# Fitting a nanobody to an acidic patch on a helix-turn-helix regulator

How does a binder hold on to a surface where acidic side chains crowd around a few hydrophobic ones? Carboxylates need polar partners to replace the water they lose, while methionine and leucine favor nonpolar company. That is the problem posed by this site on a bacterial helix-turn-helix transcriptional regulator.

Target sequence: MLFCVAMKPYSHPEPQDVTLPTVMQALSDPCRIEILRALMEEGELACGDIPLDISKATRSHHFAVLREAGLVLTRTEGTRCMTSVRTEEMEKRFPGLLDLVMREKAKKTGKKPAAKSL

Starting nanobody: QVQLQESGGGLVQAGGSLRLSCTTSGFPVNNANLSWFRQAPGEEREFVGAIRMFFGTTDYADSVKGRFTISRDNAKNTFYLQMNSLKTEDTAVYYCAKAGYSTDVGDPSEFKYWGQGTQVTVSS

A model of the two together, with the target as the first chain:
């Protein structure tokens, strides 16, 4: 597991400085959607703990894109990178956005088996 | 690591008040759906109330509505159950529980993260 140690603290944009196109671009990738969903279900995770079948470089890129779009906050804890969704700030800035991301998954998981019919 | 720890339980006379705390770690407290449940001897675990992710919308069981209030403090990573006008039927072990966005907050079978419980005893 790669240490997520930075020489400087991670930089996070102010919500008012984030544009809708930037957020939409960040959400245009299924891996980034799954990262957000995992964080919304767990609250906070180490960057390496989300089970994605991708290279470490691609993983790091995805977290950077989400961070630069204002969607996640990354903090260092010793040698670990901990990431969480900026839920209050993003909900104030873009009401309903995070709910839309989650509702698509919840709708799929709540679907009942089809009854026999013709 | 997700951890929850209840505190503030004890013995109180009917009509009295008590404040329970659930101290959490391993997640920001406002990034979860958080519920209080209670269990009296010989009974199933019963929903008491919840505070939801995002806006902090609260829901309560009918039996406690108007008497109990849930709040949270993100800076202390803690959420609370303020219990007023306590009745002997409120006697139970109280549990706090954490779930993600998708969980039905009133269904204890959907929670996988629980505190150890704190006893509340209301004497007549």
């Amino acid at each position: 597991m790669l240490f997520c140690v930075a020489m400087k603290p991670y930089s996070h944009p102010e919500p008012q400085d984030v544009t809708l196109p930037t957020v939409m671009q960040a959400l245009s990738d299924p891996c980034r959607i799954e990262i957000l969903r995992a964080l919304m279900e767990e609250g906070e995770l180490a960057c390496g703990d989300i089970p994605l079948d991708i290279s470490k470089a691609t993983r790091s890129h995805h977290f950077a894109v989400l961070r630069e779009a204002g969607l996640v906050l990354t903090r260092t804890e010793g040698t670990r990178c901990m990431t969480s969704v900026r839920t209050e700030e993003m909900e104030k800035r873009f009401p309903g956005l995070l709910d839309l991301v989650m509702r698509e998954k919840a709708k799929k998981t709540g679907k009942k088996p089809a009854a026999k019919s013709l | 690591q997700v951890q929850l720890q209840e505190s503030g339980g004890g013995l109180v006379q009917a009509g009295g008040s008590l404040r329970l705390s659930c101290t959490t770690s391993g997640f920001p407290v406002n990034n979860a759906n958080l519920s209080w449940f209670r269990q009296a001897p010989g009974e199933e675990r019963e929903f008491v109330g919840a505070i939801r992710m995002f806006f902090g919308t609260t829901d309560y069981a009918d039996s406690v509505k108007g008497r109990f209030t849930i709040s949270r403090d993100n800076a202390k990573n803690t959420f609370y159950l303020q219990m007023n006008s306590l009745k002997t039927e409120d006697t139970a072990v109280y549990y706090c529980a954490k779930a993600g966005y998708s969980t039905d907050v009133g269904d204890p079978s959907e929670f996988k993260y629980w505190g150890q419980g704190t006893q509340v005893t209301v004497s007549s």

All structures and binding changes here are computed predictions, not measurements. Each variant is built on the best design so far, called the reference, and compared with it. Mutations are always in the binder, and numbering runs sequentially along each chain rather than by an antibody scheme.

At the start, the nanobody's first binding loop, CDR1, lies against target Gly43, Ser84 and Thr87. CDR2 covers target Met40 and Leu98, and CDR3 hydrogen-bonds to target Glu41, Glu42 and Asp99.

## F55L, G100E and Y101I

Q: Would F55L, G100E and Y101I together be a step backward?

A: Yes, predicted binding worsens sharply, and no reliable pose emerges. In the reference, CDR2's Phe55 rests on target Glu91, while CDR3's Tyr101 hydrogen-bonds to target Asp99 and lies against target Met102. Isoleucine cannot make that side-chain bond, and replacing Gly100 with glutamate puts an acid near target Glu41. Any of the three mutations could be responsible.

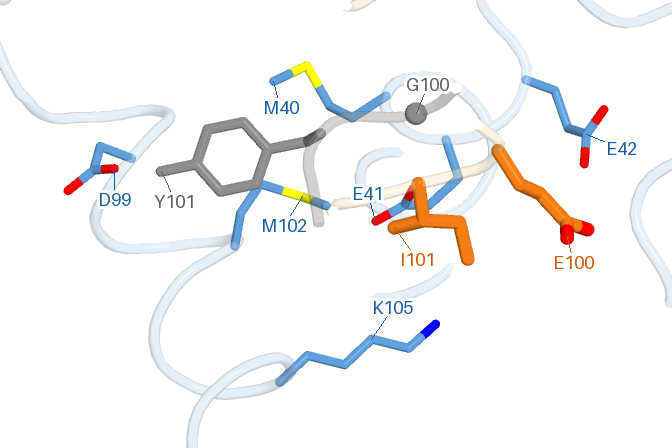
Y101I and G100E laid onto the reference pose, with old side chains gray, new ones orange, and target residues including Glu41, Asp99 and Met102 blue. These views use one predicted model apiece and draw its polar contacts as dashes; a bond that most other predictions lack is treated as absent in the text.

## F27Y

Q: Could F27Y cost the binder some of its grip?

A: Yes, the modelled grip loosens drastically. Phe27 in CDR1 sits against target Gly43, and with tyrosine the binder cannot be placed with confidence. The added hydroxyl may lack room or a polar partner.

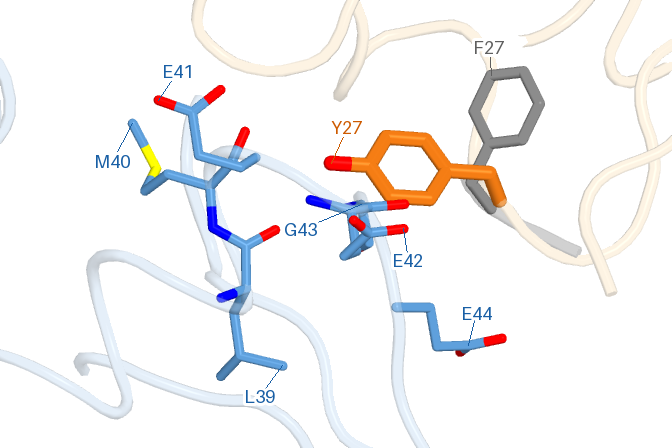
F27Y overlaid on the reference pose, beside target residues Leu39 through Glu44.

## P28K, Y101E and S102T

Q: Which direction does binding move with P28K, Y101E and S102T?

A: Far downward in the prediction, leaving the pose uncertain. In the reference, CDR1's Pro28 meets target Ser84, and CDR3's Ser102 hydrogen-bonds to target Glu41. Swapping binder Tyr101 for an acid beside target Asp99 plausibly causes repulsion, though its effect is not isolated.

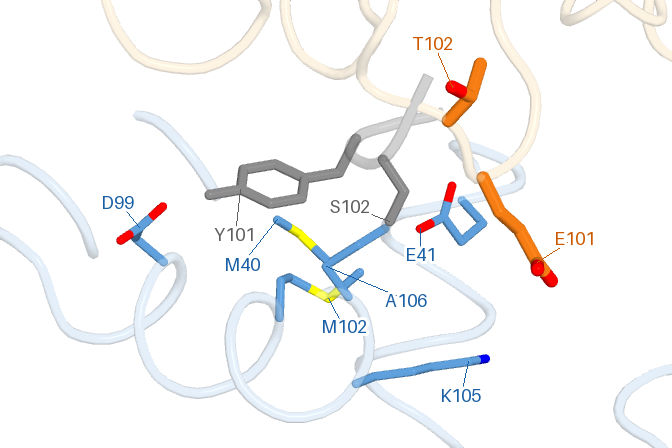
Y101E and S102T laid onto the reference pose, near target Glu41, Asp99 and Met102.

## N30S

Q: Would N30S set this binder back?

A: No, the prediction is more like standing still, so the reference stays. CDR1's Asn30 hydrogen-bonds to target Glu88, whereas the shorter serine simply rests against it. The binder's framework residue Asn74 picks up a hydrogen bond to that glutamate, which may compensate.

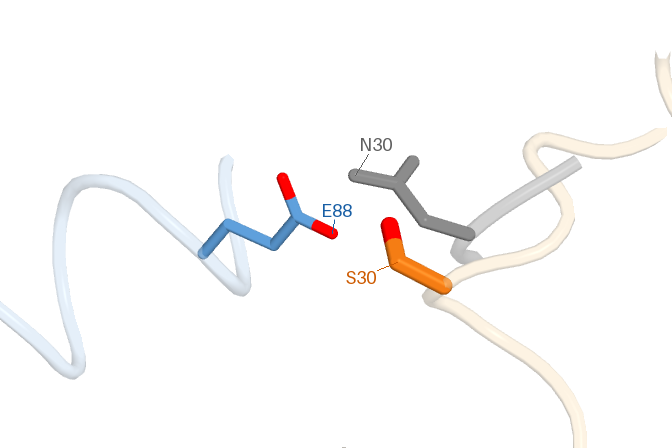
N30S beside target Glu88.

## G26R

Q: Could G26R weaken the binder's hold?

A: Yes, the predicted hold is far weaker. Gly26 in CDR1 only grazes target Glu44. Arginine might seem a natural partner for that acid, but the variant finds no dependable pose.

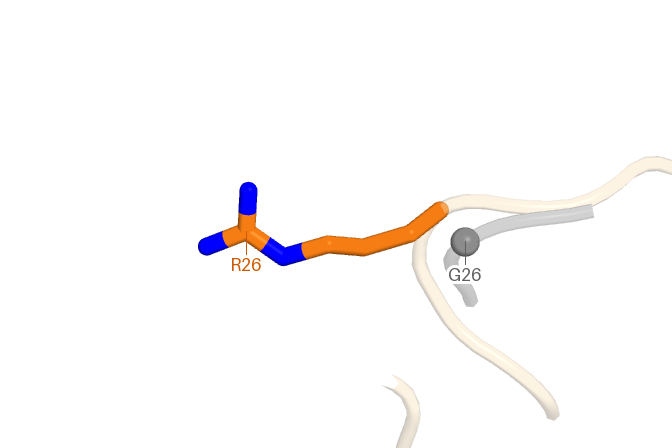
G26R overlaid on the reference pose, with no target residue close enough to draw.

## G26T

Q: Which way does binding go with G26T?

A: Steeply downward, as computed. Threonine is small and neutral, yet glycine's faint contact with target Glu44 again gives way to an uncertain pose. Its branched side chain may restrict how CDR1 bends.

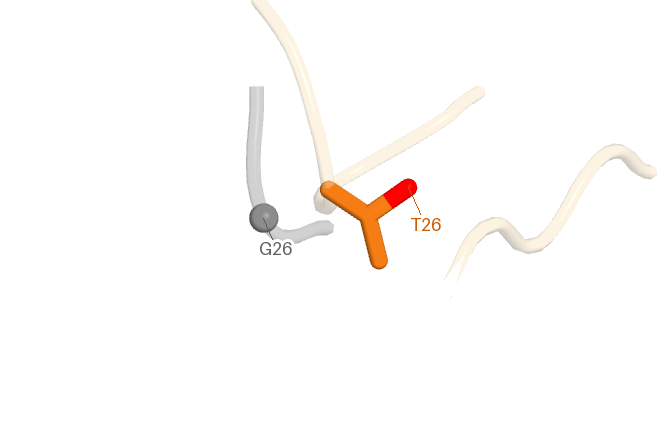
G26T, with no target residue within drawing range.

## G26K

Q: Would G26K be a step backward?

A: Yes, predicted binding worsens greatly. Lysine offers a flexible positive charge near target Glu44, but no trustworthy pose results. The common factor at this position appears to be losing glycine.

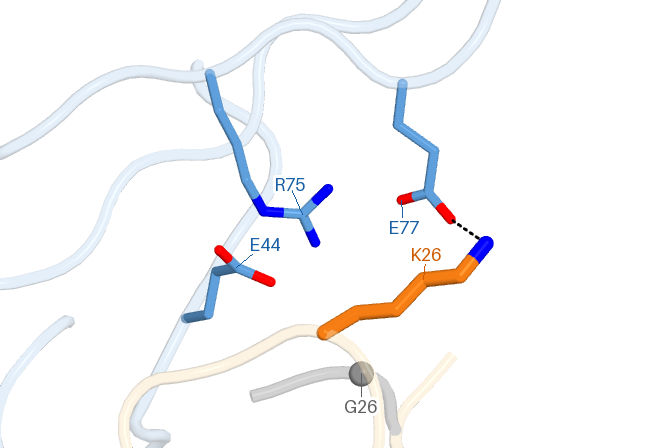
G26K with target Glu44, Arg75 and Glu77.

## F54L

Q: Could F54L cost the binder some grip?

A: No, the modelled grip tightens greatly, and this variant becomes the reference. Phe54 in CDR2 lies against target Met40, Thr87 and Leu98, whereas leucine contacts target Glu91. Meanwhile, binder Tyr101 gains packing and a backbone-to-backbone hydrogen bond with target Met40. The smaller hydrophobic side chain may let CDR3 settle closer.

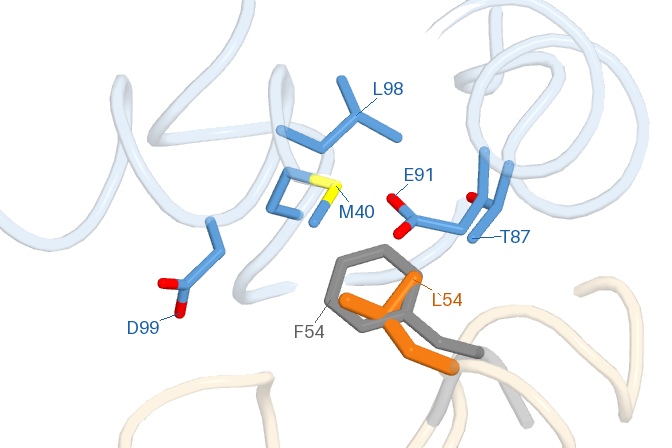
F54L among target Met40, Thr87, Glu91, Leu98 and Asp99.

## G26Q

Q: Where does G26Q take binding?

A: Far downward in the prediction. Glutamine brushes target Glu44 just as glycine does, so the contacts do not explain the drop. With arginine, threonine and lysine also faring badly, CDR1 probably needs a backbone shape that glycine adopts most easily.

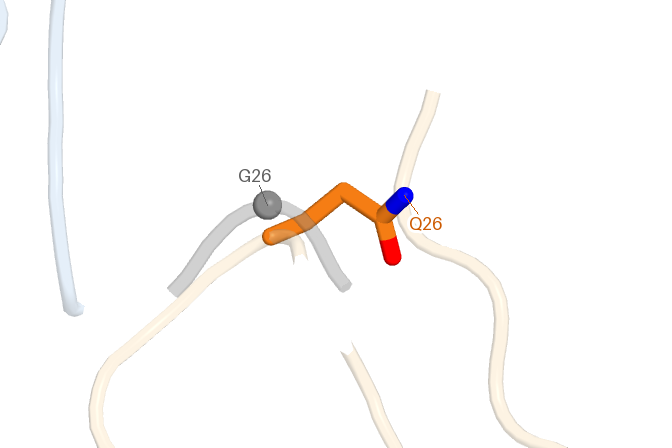
G26Q, with no target residue near enough to show.

## A99G

Q: Would A99G be a step backward for this binder?

A: No, it is a predicted step forward, and it joins F54L in the reference. This CDR3 position only skims target Glu41 before and after. Elsewhere, binder Asn74 replaces binder Asn30 in hydrogen-bonding to target Glu88, and binder Leu54 leaves target Glu91. These shifts do not clearly explain the gain, though glycine may let the loop relax.

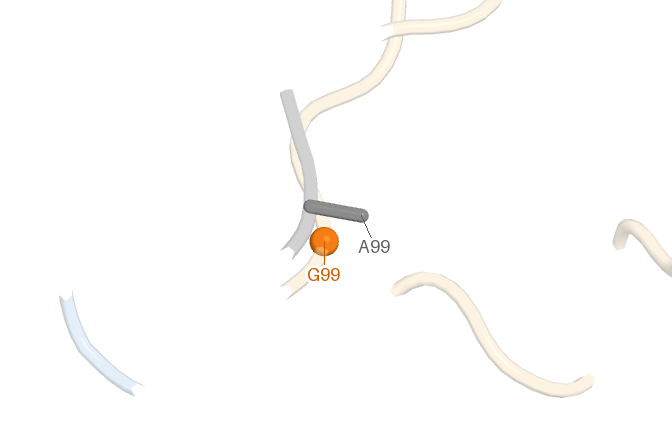
A99G, with no target residue close enough to draw.

## P28S, M53F and E110D

Q: Could P28S, M53F and E110D loosen the grip?

A: Yes, the computed grip loosens severely. In CDR2, Phe53 keeps methionine's contact with target Met40 and adds target Thr87. However, binder Ser28 loses proline's contact with target Ser84, and CDR3's shorter Asp110 loses the salt bridge to target Lys111. Binder Phe27 no longer packs against target Gly43, and the hydrogen bonds from binder Asn31 to that glycine and from binder Asn74 to target Glu88 disappear. CDR1 seems to be dislodged, though no single mutation can be blamed.

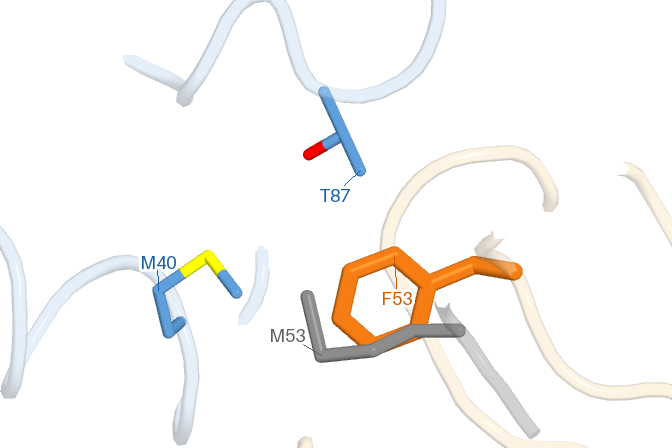
M53F beside target Met40 and Thr87.

## N30S, F55G and D104N

Q: Which direction does binding move with N30S, F55G and D104N?

A: Upward in the prediction, and all three enter the reference. Binder Ser30 nestles against target Glu88, which asparagine now only grazes, and the binder's framework Arg72 gains a salt bridge to that acid. CDR2's Gly55 gives up phenylalanine's contact with target Glu91, while CDR3's position 104 has no lasting target contact either way. The new charge pair and the removal of a binder acid may both suit this acidic site, but the credit cannot be divided.

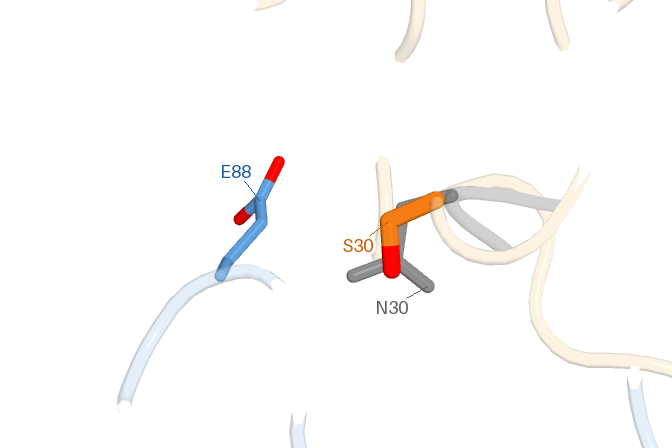
N30S next to target Glu88.

## M53L

Q: Would M53L be a setback?

A: No, predicted binding roughly stands still, and the reference keeps methionine. Either CDR2 side chain rests on target Met40, suggesting that a medium-sized hydrophobic residue is enough.

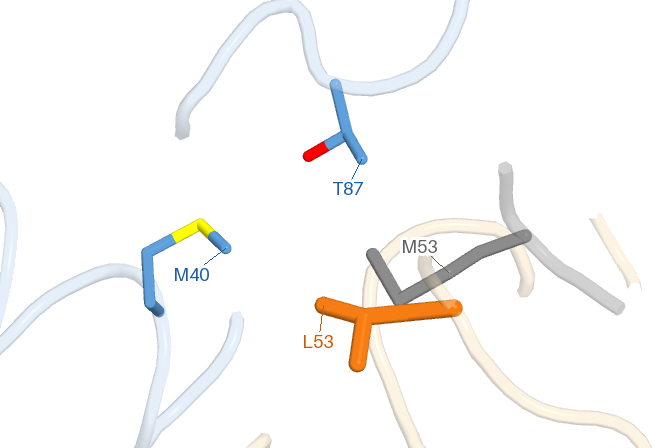
M53L with target Met40 and Thr87.

## Y113L

Q: Could Y113L cost the binder some of its hold?

A: No, the modelled hold stays about as before, and the mutation is not kept. In this reference, CDR3's Tyr113 hardly reaches target Glu42, so little seems to be lost when leucine makes no consistent contact.

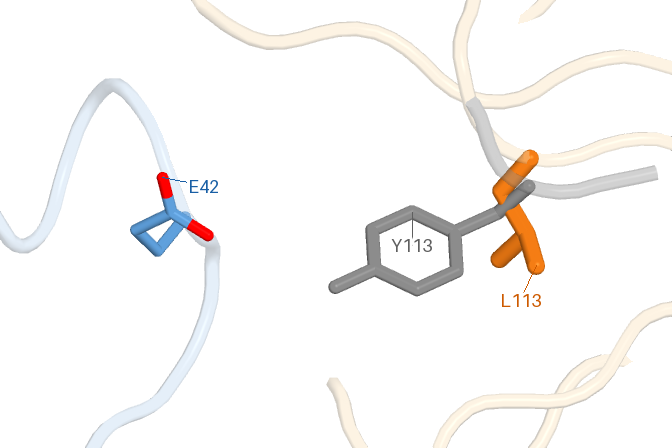
Y113L near target Glu42.

## P28T, N31F and Y101R

Q: Which way does binding move with P28T, N31F and Y101R?

A: Sharply downward, as computed, with no credible pose. In the reference, CDR1's Asn31 hydrogen-bonds to target Thr87 and the backbone of target Gly43 and Val85, which a phenylalanine side chain cannot do. The variant also replaces binder Pro28, which meets target Ser84, and binder Tyr101, which packs against target Met40, Asp99 and Met102. Each change could contribute.

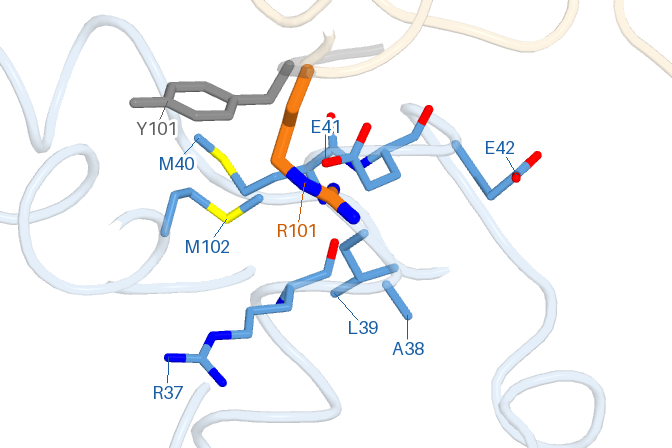
Y101R laid onto the reference pose, with target Arg37 through Glu42 and Met102.

## N31T, G100E and S102T

Q: Would N31T, G100E and S102T be a step backward?

A: Yes, predicted binding worsens greatly, and the pose is unresolved. Threonine may be too short to reproduce binder Asn31's hydrogen bonds. In CDR3, Glu100 could repel target Glu41, and Thr102 could disturb serine's hydrogen bonds to the same acid. This variant does not separate those possibilities.

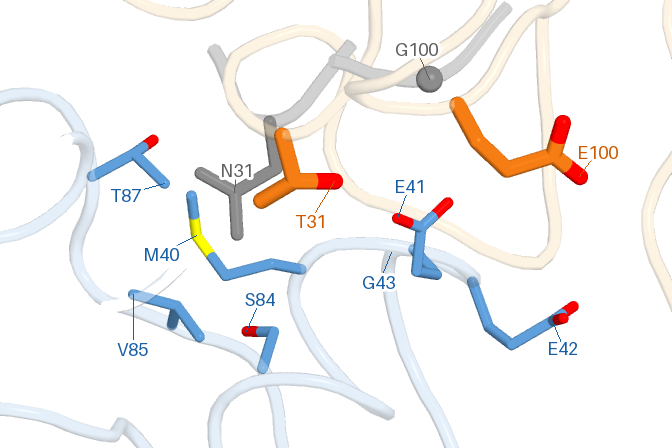
N31T and G100E with target residues including Glu41, Gly43, Val85 and Thr87.

## The design with N30S, F54L, F55G, A99G and D104N

The best design of the series carries these five mutations. It ranks far above the start, and its interface is predicted with confidence.

Final sequence: QVQLQESGGGLVQAGGSLRLSCTTSGFPVSNANLSWFRQAPGEEREFVGAIRMLGGTTDYADSVKGRFTISRDNAKNTFYLQMNSLKTEDTAVYYCAKGGYSTNVGDPSEFKYWGQGTQVTVSS

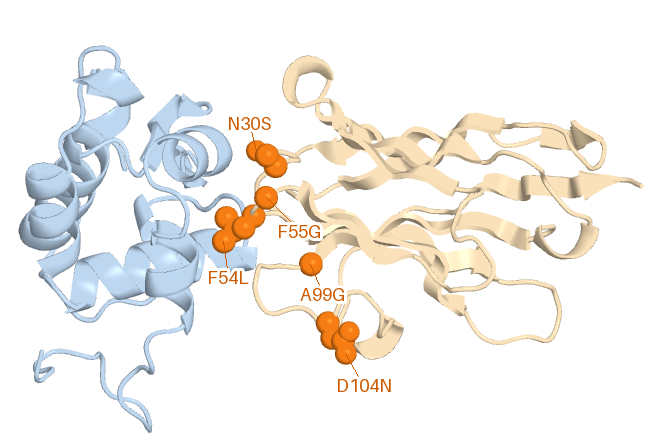
The final complex, with the target pale blue, the binder pale orange, and side chains that differ from the start as orange spheres.

## What this target wants

The predictions favor neutral hydrogen-bonding side chains at the center of the interface. Binder Asn31 engages target Gly43, Val85 and Thr87. Binder Tyr101 combines packing on target Met40 and Met102 with a hydrogen bond to target Asp99, and binder Ser102 holds target Glu41. Every variant that replaces one of these fares badly, though always with other mutations present.

Around them, the favored design sets binder Phe27 against target Gly43 and binder Pro28 against target Ser84. Target Met40 is covered by medium-sized hydrophobic residues: methionine or leucine at binder position 53, and leucine at 54, which in the final design also reaches target Leu98 and Asp99. Binder Ser30, Arg72 and Asn74 surround target Glu88, and binder Lys98 hydrogen-bonds to the backbone of target Glu42.

The predictions also favor glycine at binder positions 26 and 99, despite scant contact. They argue against tyrosine at binder position 27, phenylalanine at 54 and, less certainly, acids at 100 and 101. Even on this acidic surface, a positive charge is not expected to make up for losing binder Gly26.